Reading an antibody interface on a Campylobacter response regulator

The target is a Campylobacter protein containing a response regulator receiver domain. The site is a surface of helices and loops that mixes aromatic, aliphatic, polar and charged side chains.

Target sequence: MTARTSLWGGCMKKINVLIIDDDPVSLKLFELILERNPNVSRILKATNGLDGLSILEKRFDTNLIILDLNMPIMNGIEFLINIQTIKYLSTIPIIATSTDDTLKTAALEQGAYDFLLKPVHIKDVDEKVSDILNLIF

The binder is an antibody Fv. Its residues are marked HC for heavy chain or LC for light chain, and unmarked residues belong to the target. Numbering runs sequentially along each chain and follows no antibody scheme.

Starting design: VH: EVTLKESGPALVKPTQTLTLTCTFSGFSGNAAHIHVGWIRQPPGKALEWLANIRLNDRKDYNPSLKNRLTISKDTSKNQVVLTMTNMDPVDTATYYCARNSSPKSDVWGQGTMVTVSS VL: DIQMTQSPSSLSASVGDRVTITCLASEDVEKELAWYQQKPGKAPKLLIYAASILESGVPSRFSGSGSGTDYTLTISSLQPEDFATYYCQQLLDDSDTFGGGTKVEIK

Backbone model:
Amino acid sequence: MTARTSLWGGCMKKINVLIIDDDPVSLKLFELILERNPNVSRILKATNGLDGLSILEKRFDTNLIILDLNMPIMNGIEFLINIQTIKYLSTIPIIATSTDDTLKTAALEQGAYDFLLKPVHIKDVDEKVSDILNLIF
Amino acid sequence: EVTLKESGPALVKPTQTLTLTCTFSGFSGNAAHIHVGWIRQPPGKALEWLANIRLNDRKDYNPSLKNRLTISKDTSKNQVVLTMTNMDPVDTATYYCARNSSPKSDVWGQGTMVTVSS
Amino acid sequence: DIQMTQSPSSLSASVGDRVTITCLASEDVEKELAWYQQKPGKAPKLLIYAASILESGVPSRFSGSGSGTDYTLTISSLQPEDFATYYCQQLLDDSDTFGGGTKVEIK
């Protein structure tokens, strides 16, 4: 069965992703995984929660945030709390990530949509993107 | 794809309480992250926002109607419920629910017409 | 509490015309403004959000502009399917207020 090539860009569902993670290895891994996903249009990166918020305040079209929980300056839980106070950002789904799965419950309670335990694999990230597409579209 | 559908009575008598249900479907994942607003439109008139419910049960109401409105969400049923007390013939309108994906309301139900008369 | 004043309330235009509709907010809405099209008997359809971003699938003849309190919807060349009522909505504060609508009728 031959897959049909997309003829209309407007019919293909695409999302813009912001990755917030202070670890350059994690940032690069997520970037590489997301770049190959045909449903991802734009990838932006921040190394702490405060820089992440600054980017979001300038970009109304972010659809998904991938958020590391352990960061300097503004950590991931602090980010989750702060973004909920900003009405136009509070509806953006956030996937929290950590090497520590004991943080999952706290992240979900503070408004994270889902959680990914590091180290992540291509299939795990692709499944979460698919979930977000179903949520948004 | 996410879809929304309103349900409730087509006819309500004055002074009765209107209960409307918005049922959302066509998604996978956590229904708590489906944010819903209610809007009404009297025949031939403009859209009027009524209420929103967002993540963590954050609720907002139209100030002119706030003492008559209650909004709630049951994520286990994929439903948002709007209750409006003390209905009057001037409340006759089409009632819509819509997904609020700030800064926009991008998915709308088809609407349900509610007539208030004796 | 942000009030939206939409003008004109109605207008008549011909196919091919450039149509401009304005919304004035009582306070700065920081581009948190959306435009909707509504045809009789149908739910509103989102056209533009964040003042200027075109929703997916909306024809490029629709555009939005503005900042602060003043916002504009433009249809560059009106088509038969564009005869409808148009609404703006501010989404900055907690009240999500709509404008009064602009009915675009065939001349």

Every structure and every effect on binding described here comes from computation, with no experiment behind it.

In the starting model, the first HC loop lies against Y113, N134 and L135, the second meets Q84, K87 and G111, and the third reaches Y88, T91 and I136. The LC covers F60 and Y88, and LC D96 forms a salt bridge with K87. Each mutant is made from the best design so far and compared with it.

Looking at HC R99M with LC E32R, the predicted binding verdict is strongly unfavorable. HC R99 hydrogen bonds to the backbone of L135 and I136, which a methionine side chain cannot do, while LC E32 rests on F60 and Y88. The mutant has no reliable pose, so its contacts are unknown and neither replacement can take the blame alone.

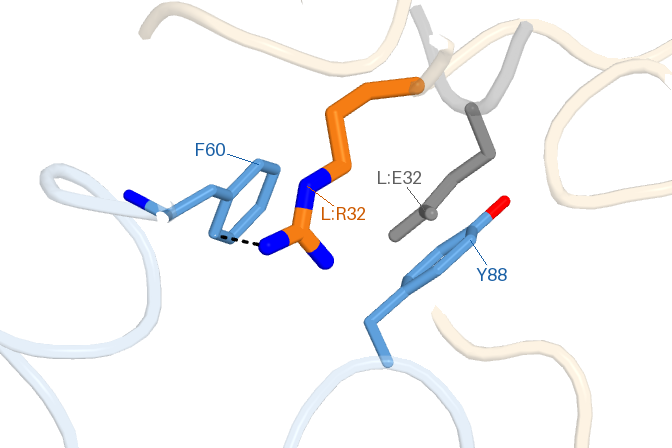
LC E32R beside F60 and Y88, with the old side chain in gray, the new one in orange and target residues in blue. Each close-up shows one of several predicted models, with close polar atoms joined by dashes; the discussion ignores those that don't recur across predictions.

Our calculations indicate that HC N30F strongly disfavors complex formation. HC N30 sits against Y113 and hydrogen bonds to it through the backbone. The mutant cannot be placed with confidence, but a reasonable inference is that the ring is too bulky for this close approach.

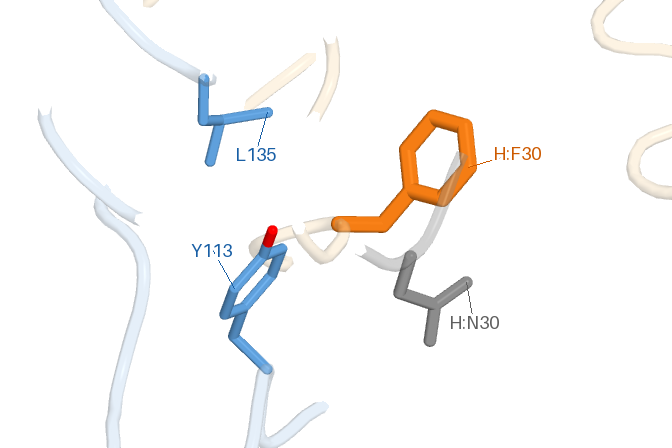
HC N30F near Y113 and L135, laid onto the earlier design's pose.

Checked in silico, HC H33F with HC H35N looks like a major downgrade. HC H33 leans on Y113 and hydrogen bonds to the A112 backbone, while HC H35 contacts T91. Phenylalanine lacks histidine's bonding nitrogens and asparagine offers less surface. Either could matter, though there is no dependable structure to consult.

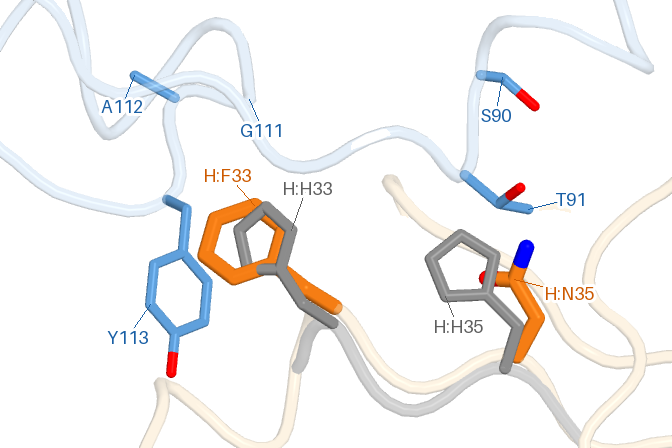
HC H33F and HC H35N near T91, A112 and Y113, laid onto the earlier design's pose.

Model output for HC H33Y, HC R54E and HC R58N shows impaired binding. HC R54 starts close to the like-charged K87, so an acid there seems sensible. But the mutant also changes the histidine at Y113 and removes the HC R58 side chain that bonds to the Q84 backbone. Its pose is uncertain, and the charge reversal cannot be judged separately.

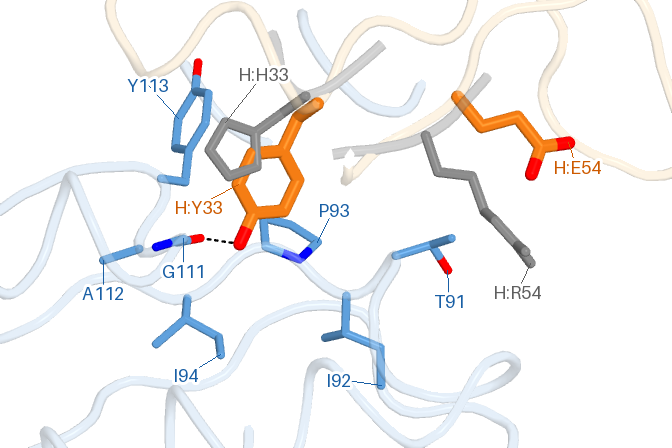
HC H33Y and HC R54E with T91, G111, A112 and Y113.

For HC N56T, HC P103Y and LC I53L, the computed verdict is strongly unfavorable. HC N56 hydrogen bonds to Q84, while HC P103 and LC I53 only graze F60. A lost bond or a loop reshaped without its proline might be responsible, but no trustworthy pose settles it. The starting design remains the best design so far.

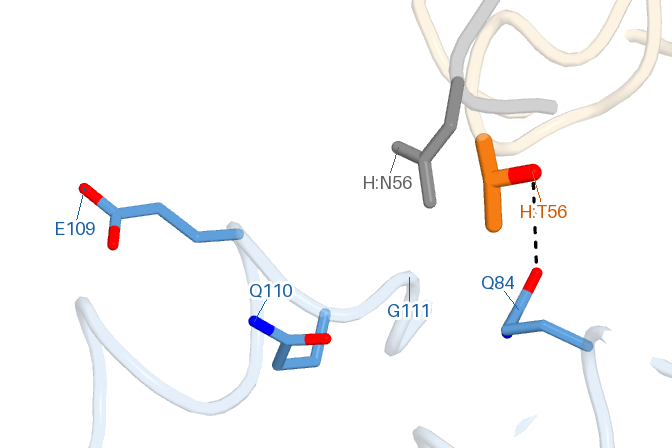
HC N56T with Q84, E109, Q110 and G111.

The calculations indicate that HC S102G with LC S95E favors complex formation. Glycine gives up serine's contact with Y88 but keeps the backbone hydrogen bond to T91, and the new LC E95 just brushes K87. Elsewhere, HC R58 settles against Q84, while hydrogen bonds from HC H33 to A112 and from LC L91 to K87 disappear. Glycine may relax the loop, or glutamate may attract the lysine, but the contacts do not clearly explain the gain. Both replacements carry forward.

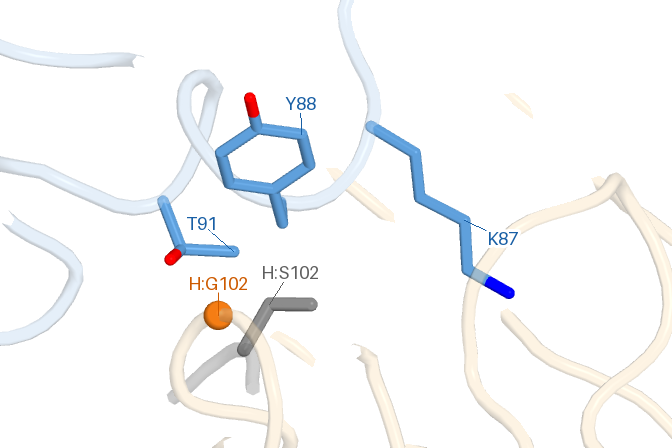
HC S102G with K87, Y88 and T91.

Checked by computation, HC S28I with HC S101E looks like a steep downgrade. Isoleucine has no hydroxyl to reproduce the bond from HC S28 to N134, and glutamate brings length and charge where HC S101 only skims T91. With no convincing pose, both remain suspects.

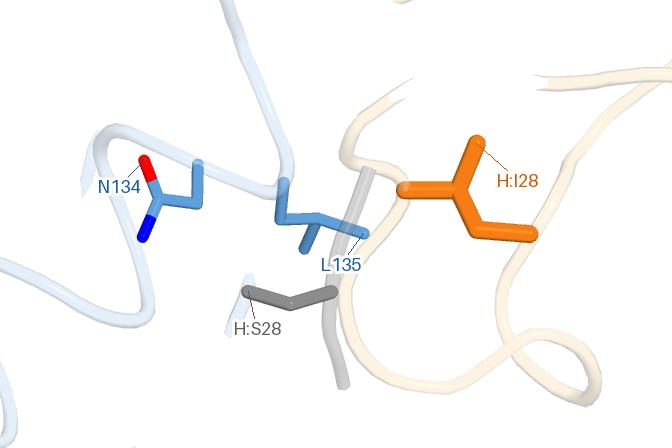
HC S28I near N134 and L135, laid onto the earlier design's pose.

The model's output for HC G29P, HC G102Y and LC I53V is greatly impaired binding. HC G29 and LC I53 make only glancing contact, with Y113 and F60 respectively, while HC G102 bonds to T91. Trading two glycines for a rigid residue and a bulky one may distort the loops, although the complex is too uncertain to show this.

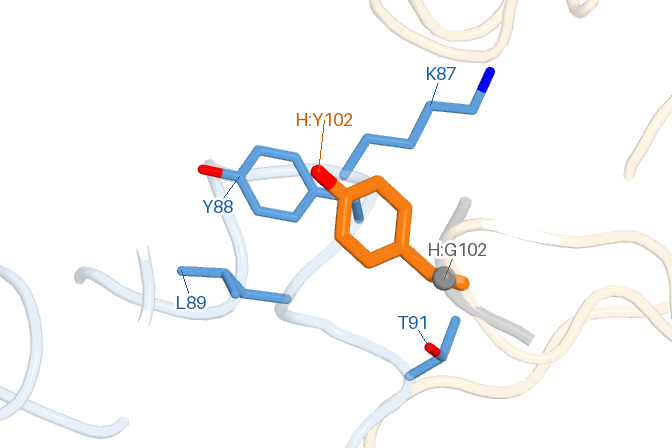
HC G102Y near K87, Y88, L89 and T91, laid onto the earlier design's pose.

Looking at LC E32I, the predicted verdict is strongly favorable. Isoleucine lies against F60 and Y88 just as glutamate does, and LC L92 now joins in on Y88. The partners at LC position 32 are the same, so the likely difference is chemistry. Pressing a carboxylate against aromatic rings costs it some of its surrounding water, whereas burying a hydrocarbon there is favorable. This becomes the best design so far.

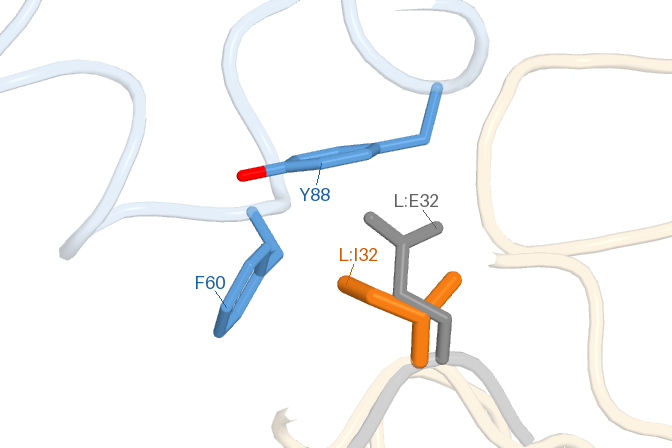
LC E32I with F60 and Y88.

Our calculations indicate that HC N30I with HC H33L strongly disfavors the complex. Both original residues rest on Y113, and the mutant yields no reliable pose. Hydrophobic replacements apparently do not suit every aromatic neighbor, perhaps because this loop depends on the shapes and polar groups of asparagine and histidine.

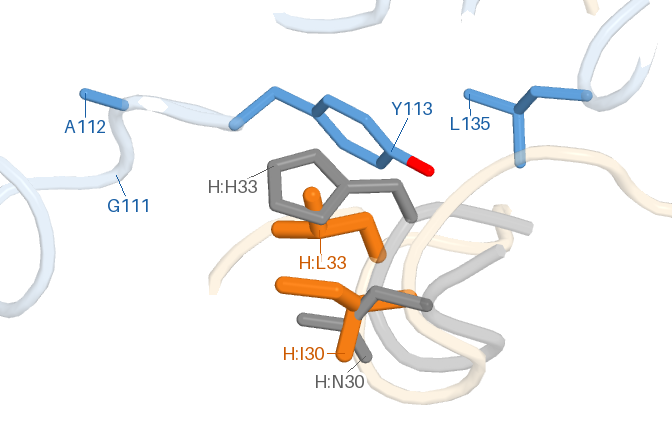
HC H33L and HC N30I near A112, Y113 and L135, laid onto the earlier design's pose.

Checked in silico, LC D93F looks like a wash. This position hydrogen bonds to K87 through its backbone, and phenylalanine preserves that bond. The replacement is not kept.

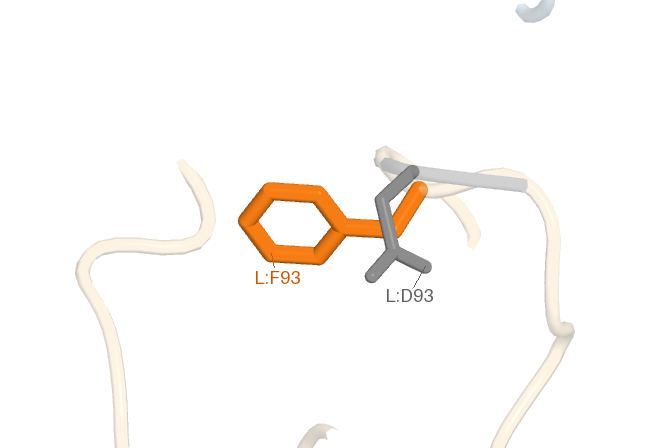
LC D93F, with no target residue close enough to draw.

Model output for LC D93W shows essentially unaltered binding. The backbone bond to K87 survives again, and the larger ring finds no new partner. Similar results for an acid and two aromatics suggest that this side chain contributes little. LC D93 stays.

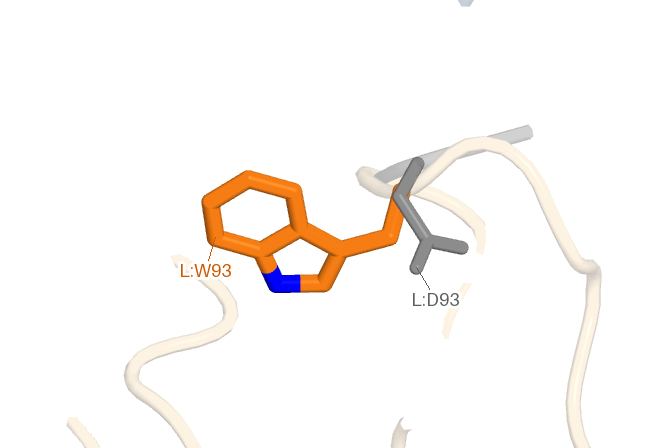
LC D93W, with no target residue near enough to be shown.

For HC N100W with LC A50W, the computed binding verdict is unfavorable. HC N100 hardly reaches T91, whereas its tryptophan presses on both K87 and T91. LC W50 keeps alanine's contact with F60 and adds K58, and HC N56 regains a bond to Q84. These added contacts do not explain the loss, though fitting two large rings could strain the interface.

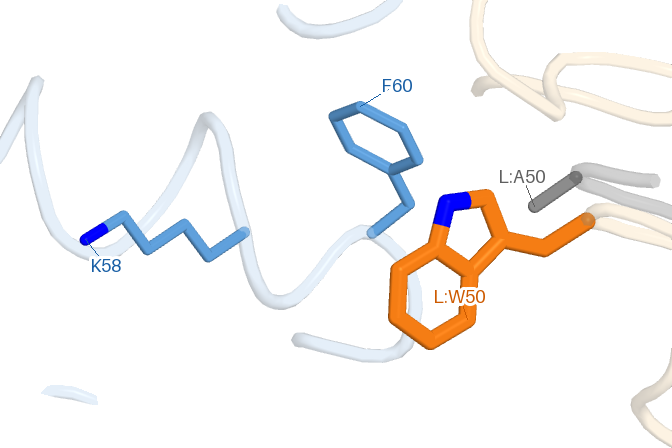
LC A50W with K58 and F60.

The calculations indicate that HC R54F, HC N56K and LC E95S together favor complex formation. HC F54 keeps arginine's contact with K87 and extends to T91, plausibly covering their hydrocarbon portions without charge repulsion. HC K56 hydrogen bonds to Q110, which the shorter asparagine only grazes. LC position 95 returns to serine and still just brushes K87. Meanwhile, HC R58 shifts from Q84 to K87 and LC I53 closes onto F60. The credit belongs to the set, and all three carry forward.

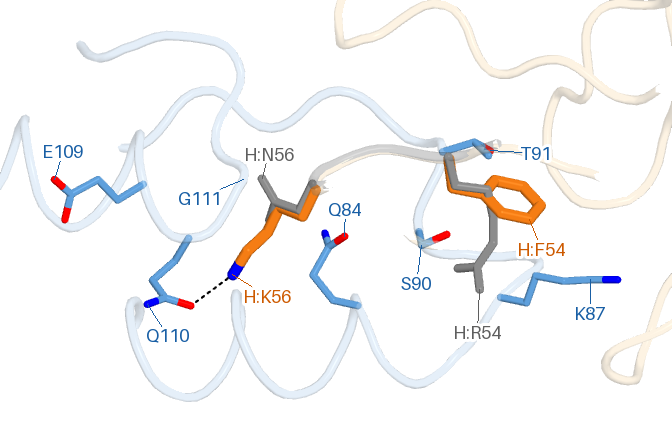
HC R54F and HC N56K with Q84, K87, T91 and Q110.

Checked by computation, HC P103F looks like a downgrade. Proline lightly touches F60 and Y88, while phenylalanine lies against both and reaches L89. HC H33 and HC R99 also gain contacts around L135 and I136. None of that accounts for the result. Proline may help hold the loop's shape, which would also fit the poor showing of the mutant containing HC P103Y.

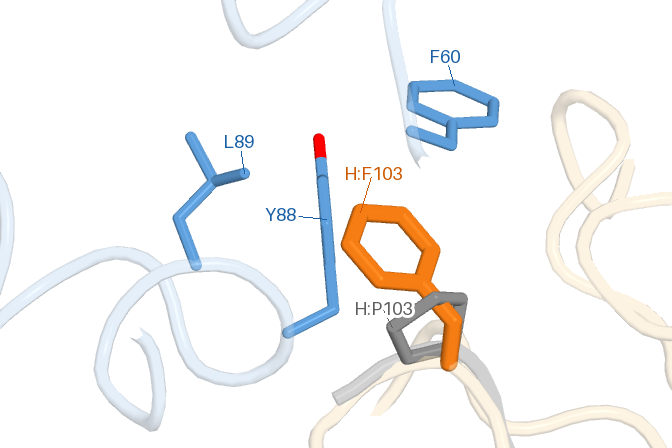
HC P103F with F60, Y88 and L89.

Model output for HC F54Y with HC L55K shows about the same binding. Tyrosine keeps the contacts with K87 and T91, and lysine trades leucine's packing on G111 for hydrogen bonds to the S90 and G111 backbones. HC F27 also meets L135. The new bonds may only repay the cost of taking lysine out of water, and neither replacement is kept.

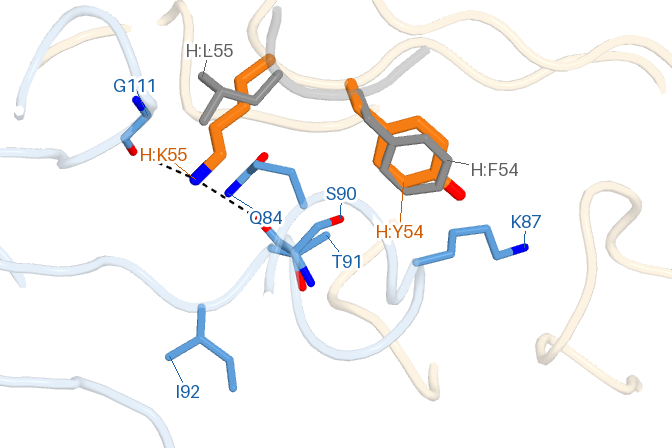
HC F54Y and HC L55K with K87, S90, T91 and G111.

The best design overall carries HC R54F, HC N56K, HC S102G and LC E32I. It is predicted to bind far better than the start, and its interface is modelled with confidence.

Final design: VH: EVTLKESGPALVKPTQTLTLTCTFSGFSGNAAHIHVGWIRQPPGKALEWLANIFLKDRKDYNPSLKNRLTISKDTSKNQVVLTMTNMDPVDTATYYCARNSGPKSDVWGQGTMVTVSS VL: DIQMTQSPSSLSASVGDRVTITCLASEDVEKILAWYQQKPGKAPKLLIYAASILESGVPSRFSGSGSGTDYTLTISSLQPEDFATYYCQQLLDDSDTFGGGTKVEIK

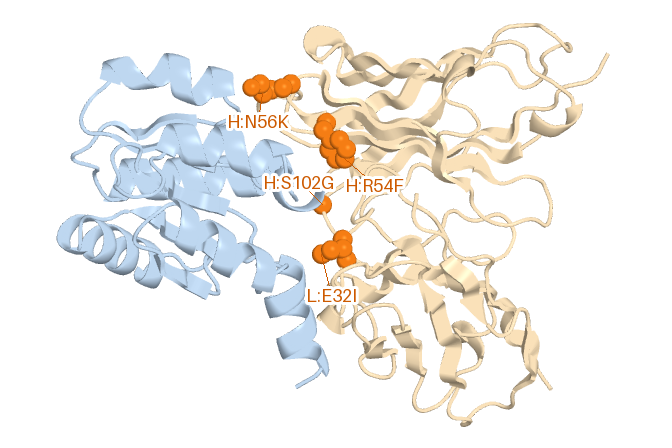
The whole final complex, with the target in pale blue, the binder in pale orange and side chains that differ from the start as orange spheres.

For this target, the predictions most clearly favor a hydrophobic side chain, isoleucine, at LC position 32 against F60 and Y88, flanked by LC A50, LC I53 and LC L92. Around K87 and T91, the favored arrangement has an uncharged aromatic at HC position 54, a salt bridge from LC D96 and a backbone bond from the small HC G102, with HC K56 reaching to Q110 nearby. Support for those HC choices comes from combined replacements. LC position 93 bonds through its backbone and tolerates very different side chains.

The predictions also favor keeping HC N30 and HC H33 against Y113, HC S28 and HC R99 along the stretch from N134 to I136, and proline at HC position 103. They argue against hydrophobic replacements facing Y113, and against adding large rings to the third HC loop simply to gain contact, since a mutant can touch more of this target and still be predicted to bind less well.